A binder at this site on the polyhydroxyalkanoic acid system protein from Moritella faces a mixed chemical problem. A nonpolar patch of leucine, valine, proline and phenylalanine lies among charged helical residues and a histidine-bearing loop, and covering it risks stripping water from polar groups that then need new partners. The binder is a nanobody. All structures described here are computed models of the complex, and all binding outcomes are predictions drawn from them, not measurements.

Target sequence: MGNIEIIRDHSLPHQQIIRIADKVMLDIAEEYGLTLKWKGDKLHIKHAHTRGYLHADSESIKIKLKLGILLFPVSFVLKKSIEETLDELLPSAACSHK

Starting nanobody: QVQLQESGGGLVQPGGSLRLSCAASGFTVSSYIMSWVRQAPGEGREWVSSILPRSGKTYYADSVKGRFTIARDNVKNTLYLLMDSLKSDDTAVYYCARHDLRSPGFSVSWGQGTQVTVSS

Modelled complex:
Amino acid sequence: MGNIEIIRDHSLPHQQIIRIADKVMLDIAEEYGLTLKWKGDKLHIKHAHTRGYLHADSESIKIKLKLGILLFPVSFVLKKSIEETLDELLPSAACSHK
Amino acid sequence: QVQLQESGGGLVQPGGSLRLSCAASGFTVSSYIMSWVRQAPGEGREWVSSILPRSGKTYYADSVKGRFTIARDNVKNTLYLLMDSLKSDDTAVYYCARHDLRSPGFSVSWGQGTQVTVSS
């Protein structure tokens, strides 16, 4: 059973982090054929054997997926693709003003 | 009817190169996550590389980064693994796999494998 947990800190306004969350999960949904639905401030993944969510708040963006029967290597590739997409979309928070 | 047929394996000296092919039928290669997985004698299967359907982004195991390239040809509906700088540790049966995450069961389709032997 594959499990994915990704956490990234941020200091972005709420509206901007929600836009990033949408882009990350839409990109993943299109690549992997998953169904997404917003419920409040969480973006839920709905699939027969996969459940999970993305939650963006004022301090962090958290993604948790329980993949059920989805096995390596797809679980590994999925985790890597989420991390890369998120890192591309989050502005550099590394200590400097751009 | 989904079918995957690997070819292009063989005997090669260390430092040599090979190109593996995986001819696909019954589906469009660019619509699914495709992977190469290898199995050395007496060992479990080891993931080698994957390519995403829409973006075409590629991922590699650390043991093959910089030496192997996954690619696809959408006209021929074929997946490739270009292997350079081959080492004895690369000796294995190489399998092509299709991952279907849209099916309720998250099915995986495998080919029959092609043998790669790296030996002096």
């Amino acid at each position: 059973m594959g499990n994915i947990e990704i956490i990234r800190d941020h200091s972005l306004p709420h509206q901007q982090i929600i836009r990033i969350a949408d882009k990350v999960m839409l990109d993943i949904a299109e690549e992997y054929g998953l169904t997404l639905k917003w419920k409040g401030d969480k973006l839920h993944i709905k699939h027969a054997h996969t459940r999970g969510y993305l939650h963006a708040d004022s301090e962090s963006i958290k993604i948790k997926l329980k993949l059920g029967i989805l096995l390596f290597p797809v679980s590994f590739v999925l985790k890597k693709s989420i991390e890369e997409t998120l890192d591309e979309l989050l502005p550099s928070a590394a200590c400097s003003h751009k | 009817q989904v079918q995957l047929q690997e070819s292009g394996g063989g005997l090669v000296q260390p430092g040599g190169s090979l190109r593996l092919s995986c001819a696909a039928s019954g589906f469009t290669v660019s619509s699914y996550i495709m992977s190469w997985v290898r199995q050395a004698p007496g060992e479990g299967r080891e993931w080698v590389s994957s390519i995403l359907p829409r973006s075409g982004k590629t991922y590699y195991a650390d043991s093959v980064k910089g030496r192997f390239t996954i690619a696809r040809d959408n006209v021929k509906n074929t997946l490739y693994l270009l292997m350079d700088s081959l080492k004895s540790d690369d000796t294995a049966v190489y399998y092509c796999a299709r991952h279907d995450l849209r099916s309720p069961g998250f099915s995986v389709s495998w080919g029959q494998g092609t043998q790669v032997t790296v030996s002096s």

Numbering is sequential along each chain and follows no antibody scheme. In the starting model, the nanobody's CDR2 meets target E31 and the helix bearing target E84, framework W47 rests on the nonpolar patch, and CDR3 reaches target H47 and H49. Each candidate introduces mutations into the parent sequence, the best nanobody so far, and replaces it only if favored.

The CDR2 mutations S50I, S55D and Y59H are together disfavored by the calculation. In the parent, binder S55 hydrogen-bonds to target E31, while binder Y59 lies along target V77, K80, S81 and E84 and hydrogen-bonds to E84. The candidate has no reliable pose. Aspartate may repel target E31, and histidine may cover the helix less well.

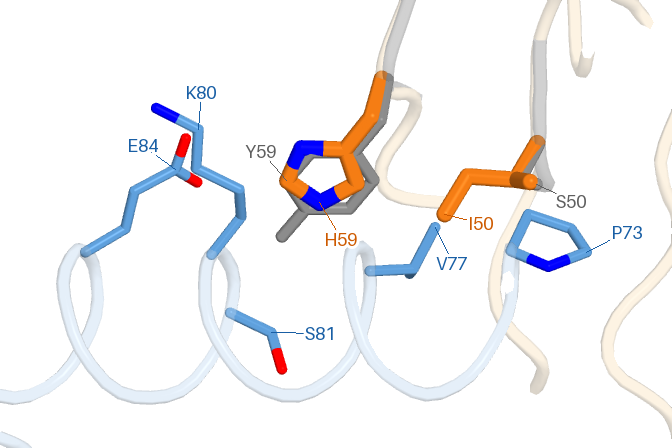
Y59H and S50I overlaid on the parent pose, with old side chains in gray, new ones in orange, and target P73, V77, K80, S81 and E84 in blue. These views use one predicted model apiece and draw its polar contacts as dashes; the text counts only contacts that most of the models share.

Y59G with S103T is computed to be strongly unfavorable. Binder S103 in CDR3 has no stable contact to lose, whereas glycine at 59 removes the whole ring from the target helix. That loss is the likelier cause, although the new complex cannot be modeled with confidence.

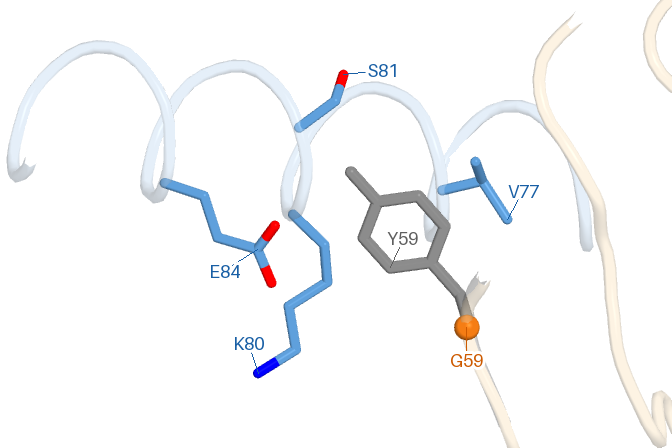
Y59G on the parent pose, beside target V77, K80, S81 and E84.

A candidate carrying I33L in CDR1 and H99F in CDR3 is favored by the calculation and becomes the parent sequence. Phenylalanine keeps the histidine's contacts with target P73 and V74 and adds target F72, plausibly because a nonpolar ring suits this patch. Leucine only grazes target Y32, against which isoleucine had packed. Elsewhere, binder D62 gains a salt bridge to target K80, and binder Y59 loses its hydrogen bond.

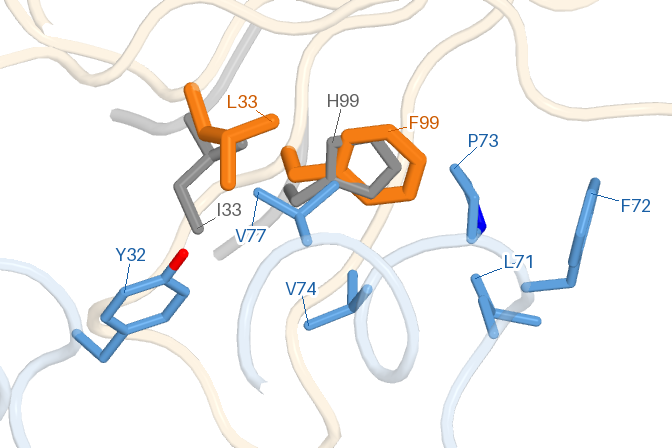
H99F and I33L with target Y32, F72, P73, V74 and V77.

Adding S55K, P104W and V108F is strongly disfavored. The parent's S55 hydrogen-bonds to target E31, its P104 rests on target A48, and its V108 has no steady partner. No dependable pose emerges, so loss of the serine's bonding and crowding by two large CDR3 rings remain only possible explanations.

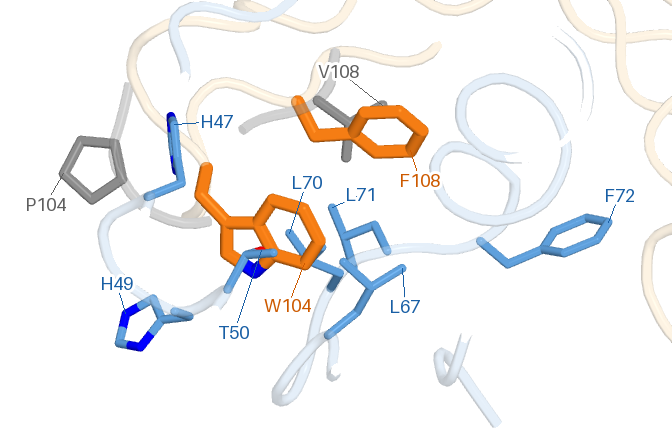
P104W and V108F on the parent pose, near target H47, H49, L70 and L71.

For S50G, K57A and R102S, the computed effect is strongly unfavorable. Binder S50 lies against target V77 in the parent, while binder K57 and R102 just reach target E88 and E30, respectively. Removing two positive charges near these acids may weaken long-range attraction, but the candidate's placement is too uncertain to tell.

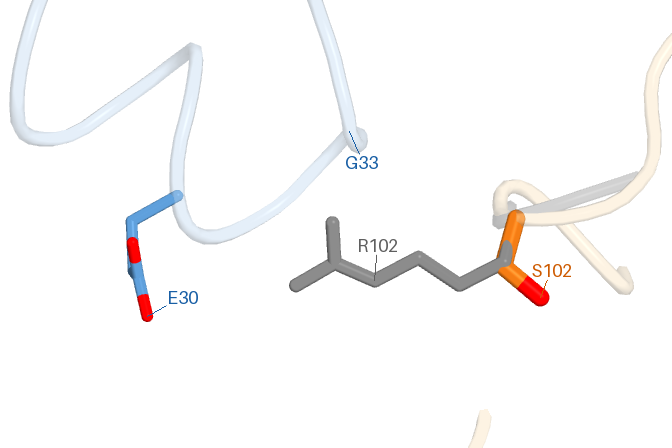
R102S on the parent pose, with target E30 and G33.

The combination of P53A, R102G and F106G is strongly favored by the calculation, and all three mutations join the parent sequence. Binder A53 gains a backbone hydrogen bond to target E31, which proline only brushed. Binder G102 gains one to target H47, while position 106 gives up its packing on target H47 and V74. The nanobody shifts, losing framework contacts with target F72 and restoring the bond from binder Y59 to target E84. The glycines may let CDR3 settle closer to the target, though no single mutation can be credited.

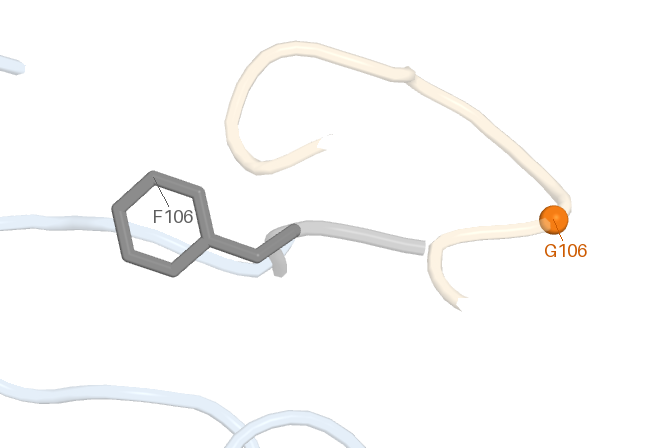
F106G, with the earlier binder overlaid on the new pose.

Introducing L33D and S50D is computed to be strongly unfavorable. Binder L33 had covered target V74; in a shifted pose, D33 hydrogen-bonds to target Y32 and S81 but sits close to the like charge of target E31. Binder D50 stays against nonpolar target V77. Repulsion and the cost of burying carboxylates probably outweigh the new bonds.

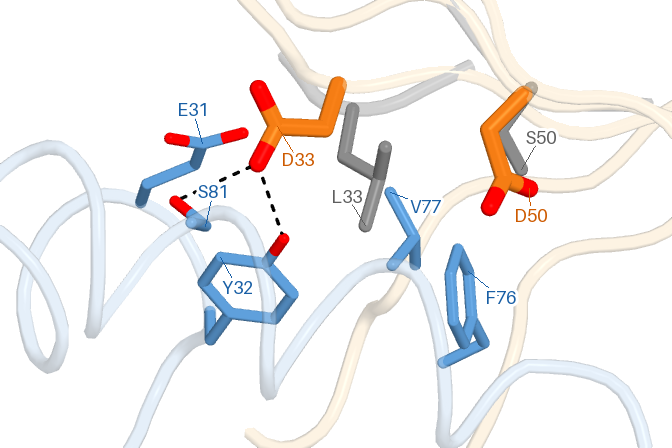
L33D and S50D near target E31, Y32, V77 and S81, with the parent overlaid on the new pose.

Y59V, F99D and S107N are strongly disfavored as a set. The pose moves, and valine retains target K80 and E84 but loses V77, S81 and the hydrogen bond. Binder F99 had covered target L71, P73 and V74, of which aspartate keeps only V74. Binder N107 loses the serine's contacts with target H49 and L71. Thinner packing at all three positions is a likely cause.

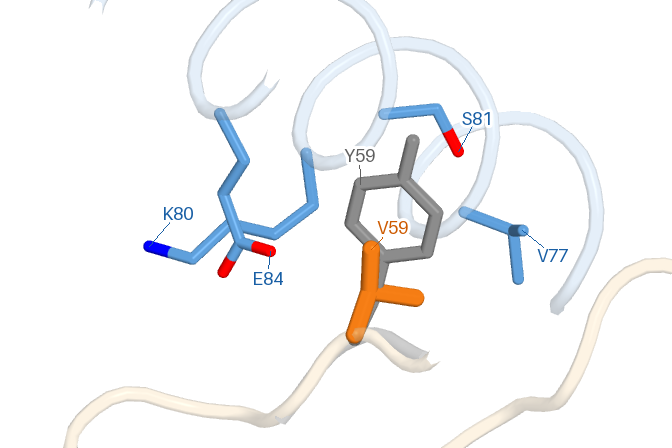
Y59V beside target V77, K80, S81 and E84, with the parent overlaid on the new pose.

With R54K, G102D and P104S, the calculation returns a strongly unfavorable result. Local contacts explain little: binder K54 still bonds to target E31, binder D102 keeps the backbone bond to target H47, and position 104 remains marginal. The pose shifts, however, separating binder L52 from target Y32 and breaking the bond between binder Y59 and target E84.

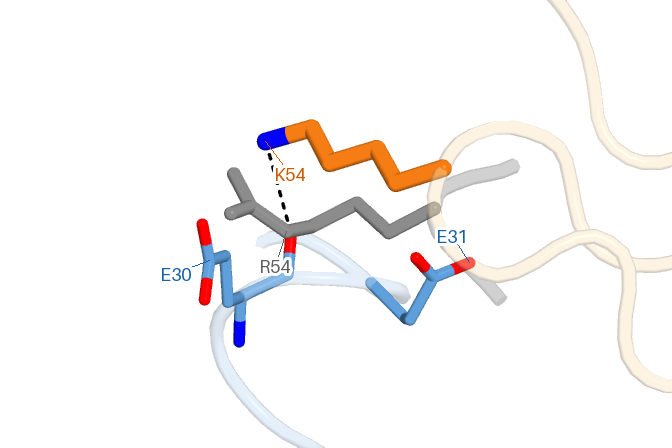
R54K with target E30 and E31.

The pair S35N and V108A is disfavored. Binder position 35 in CDR1 only skims target V74 with either side chain. Binder V108 packs against target L70, which the shorter alanine scarcely reaches, so reduced nonpolar contact may account for the difference.

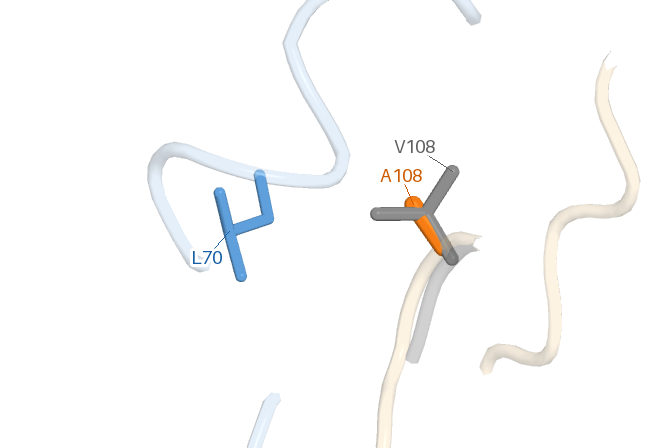
V108A next to target L70.

S50Y combined with L101R is computed to be highly unfavorable. In the parent, binder L101 nestles among target Y32, L71 and L78 and makes a backbone hydrogen bond to target T50, while binder S50 abuts target V77. The candidate cannot be placed reliably. A charge in the leucine's nonpolar niche and a bulky ring at binder position 50 could each be responsible.

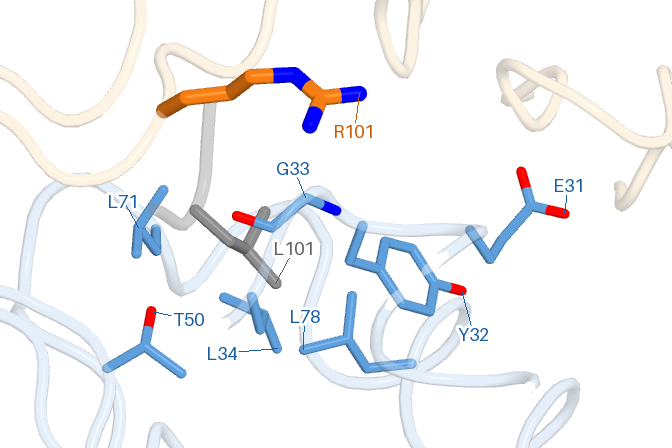
L101R on the parent pose, among target Y32, T50, L71 and L78.

Restoring two starting residues through F99H and G106F is strongly disfavored. Histidine keeps target P73 and V74 but loses L71, and binder F106 packs on target H47, L71 and V74 where glycine had no stable contact. The accompanying shift costs binder S55 a hydrogen bond to target E31 and binder L52 its contact with target Y32. Added packing in one loop apparently can come at another's expense.

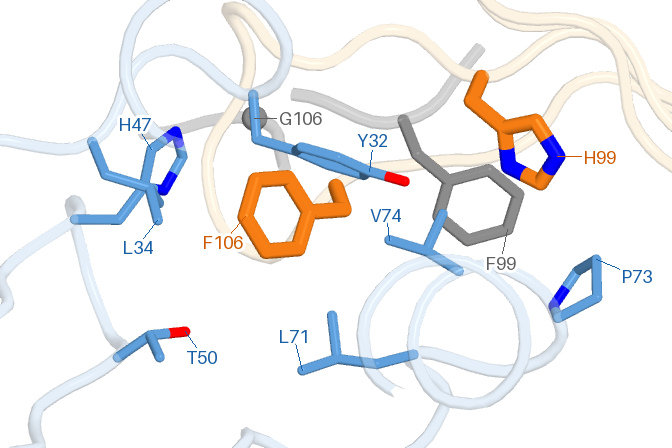
F99H and G106F with target H47, L71, P73 and V74.

A candidate with S50T, S55I and F99P is also strongly disfavored by the calculation. Its pose is unresolved, so the explanation rests on the parent. Isoleucine lacks the hydroxyl that binder S55 offers target E31, and proline both removes the ring from the nonpolar patch and constrains the CDR3 backbone. Either change could be costly.

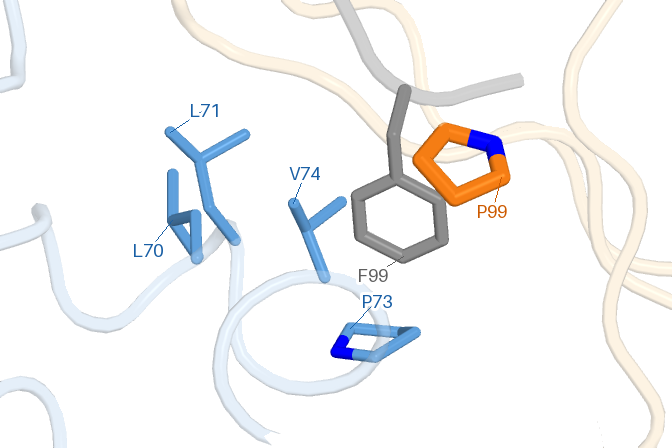
F99P beside target L70, L71, P73 and V74.

L101F and S107L together are computed to be strongly unfavorable. Phenylalanine keeps target Y32 and L71 but loses L78, and its backbone hydrogen bond moves from target T50 to H47. Binder L107 keeps target H49 and trades target L71 for L70. Both side chains are large and nonpolar, which suggests that shape matters here beyond hydrophobicity.

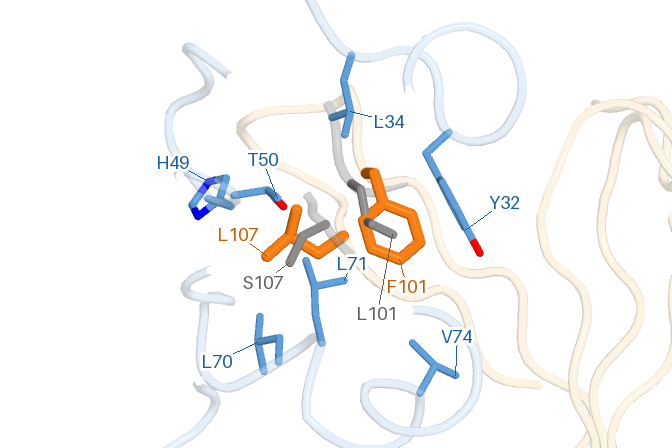
L101F and S107L with target Y32, H49, T50, L70 and L71.

When S55Y, Y59R and L101F are combined, the candidate is strongly disfavored. The residues replaced had engaged target E31, the helix around target E84, and the niche beside target L78, respectively. Disturbing three separate anchors is a plausible cause, but there is no trustworthy pose in which to check the new contacts.

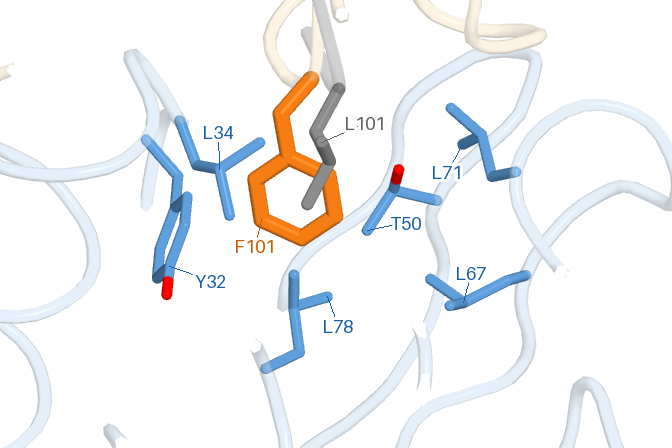
L101F on the parent pose, near target Y32, T50, L71 and L78.

The reversions F99H and G102R give a strongly unfavorable computed result. Histidine again lacks the contact with target L71. Arginine bonds to the backbone of target E30 in place of glycine's bond to target H47, and the nanobody shifts, bringing its framework V37 onto target F72 and P73. These new contacts appear not to compensate for those lost.

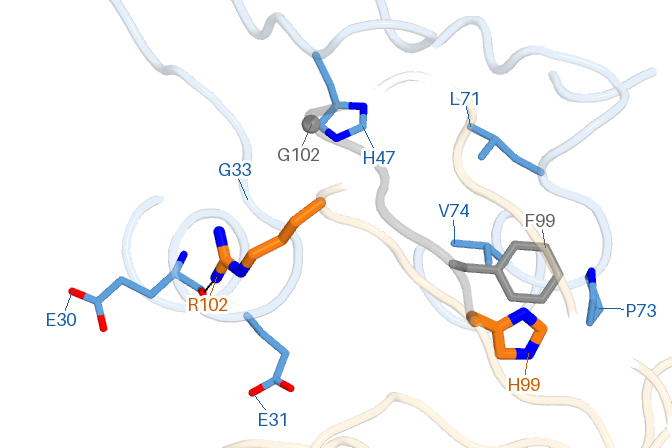
F99H and G102R with target E30, H47, L71, P73 and V74.

K57H with S107E is strongly disfavored by the calculation. Binder position 57 loses only a glancing contact with target E84, and glutamate preserves the serine's packing while adding a hydrogen bond to target H49. Those contacts do not explain so large an effect. Loss of the backbone bond from binder L101 to target T50, or a more negative binder facing an acidic site, may contribute.

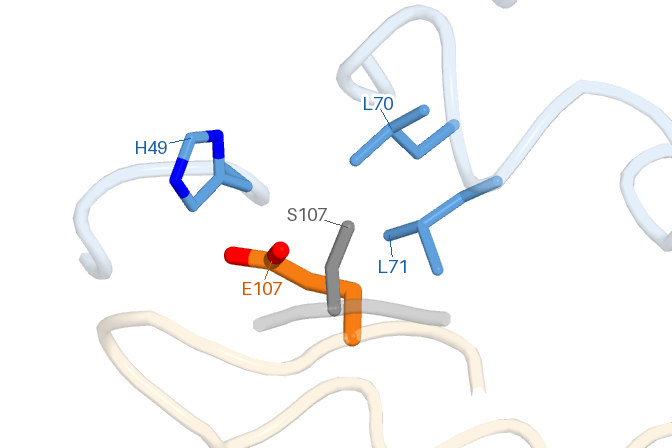
S107E beside target H49, L70 and L71.

The mutations L33I, F99H and S103G are computed to be strongly unfavorable. Binder position 33 moves from target V74 to Y32, and histidine retains target V74 but loses L71 and P73. Binder G103 gains a backbone hydrogen bond to target H49, which seems insufficient to offset poorer coverage of the nonpolar patch.

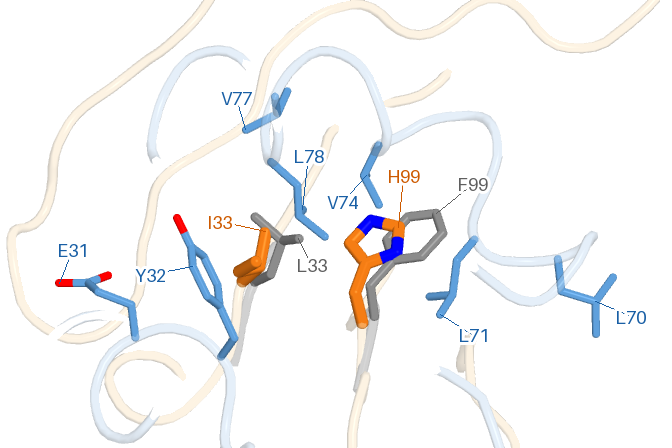
F99H and L33I with target Y32, L71, V74 and V77.

The best design overall carries I33L, P53A, H99F, R102G and F106G. It is strongly favored over the starting nanobody by the calculation, and its interface is modeled with confidence.

Final sequence: QVQLQESGGGLVQPGGSLRLSCAASGFTVSSYLMSWVRQAPGEGREWVSSILARSGKTYYADSVKGRFTIARDNVKNTLYLLMDSLKSDDTAVYYCARFDLGSPGGSVSWGQGTQVTVSS

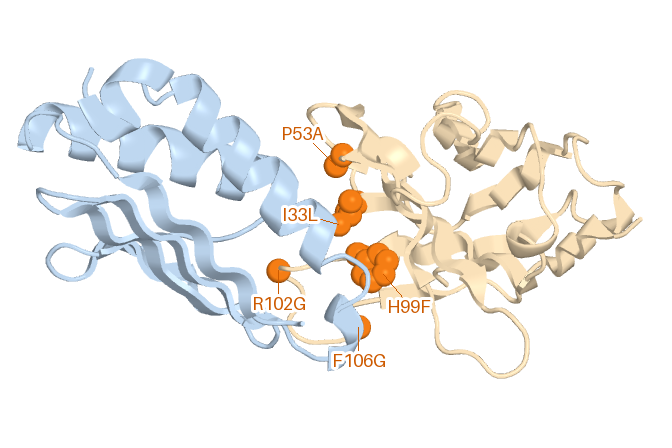
The final complex, with the target in pale blue, the binder in pale orange, and side chains that differ from the start as orange spheres.

The predictions favor a binder that covers the target's nonpolar patch with well-fitted, uncharged side chains. These are phenylalanine at 99 against target L71, P73 and V74, and leucine at 101 among target Y32, L71 and L78, supported by binder L33, W47 and V108. At the polar edges, they favor tyrosine at 59 along the helix bearing target E84, and serine at 55 within a CDR2 turn whose positions 53 to 55 hydrogen-bond to target E31. In CDR3 they favor small residues, with glycine at 102 and 106 and serine at 107, in a loop that makes backbone hydrogen bonds to target H47, H49 and T50.

The calculation disfavors candidates that put charge against the nonpolar patch, add acids near the target's glutamates, replace binder S50, S55 or Y59, or add bulk to CDR3. Because every candidate changes several residues, these preferences are inferred from combinations, and are best supported at positions 50, 55, 59 and 99, where several different replacements point the same way.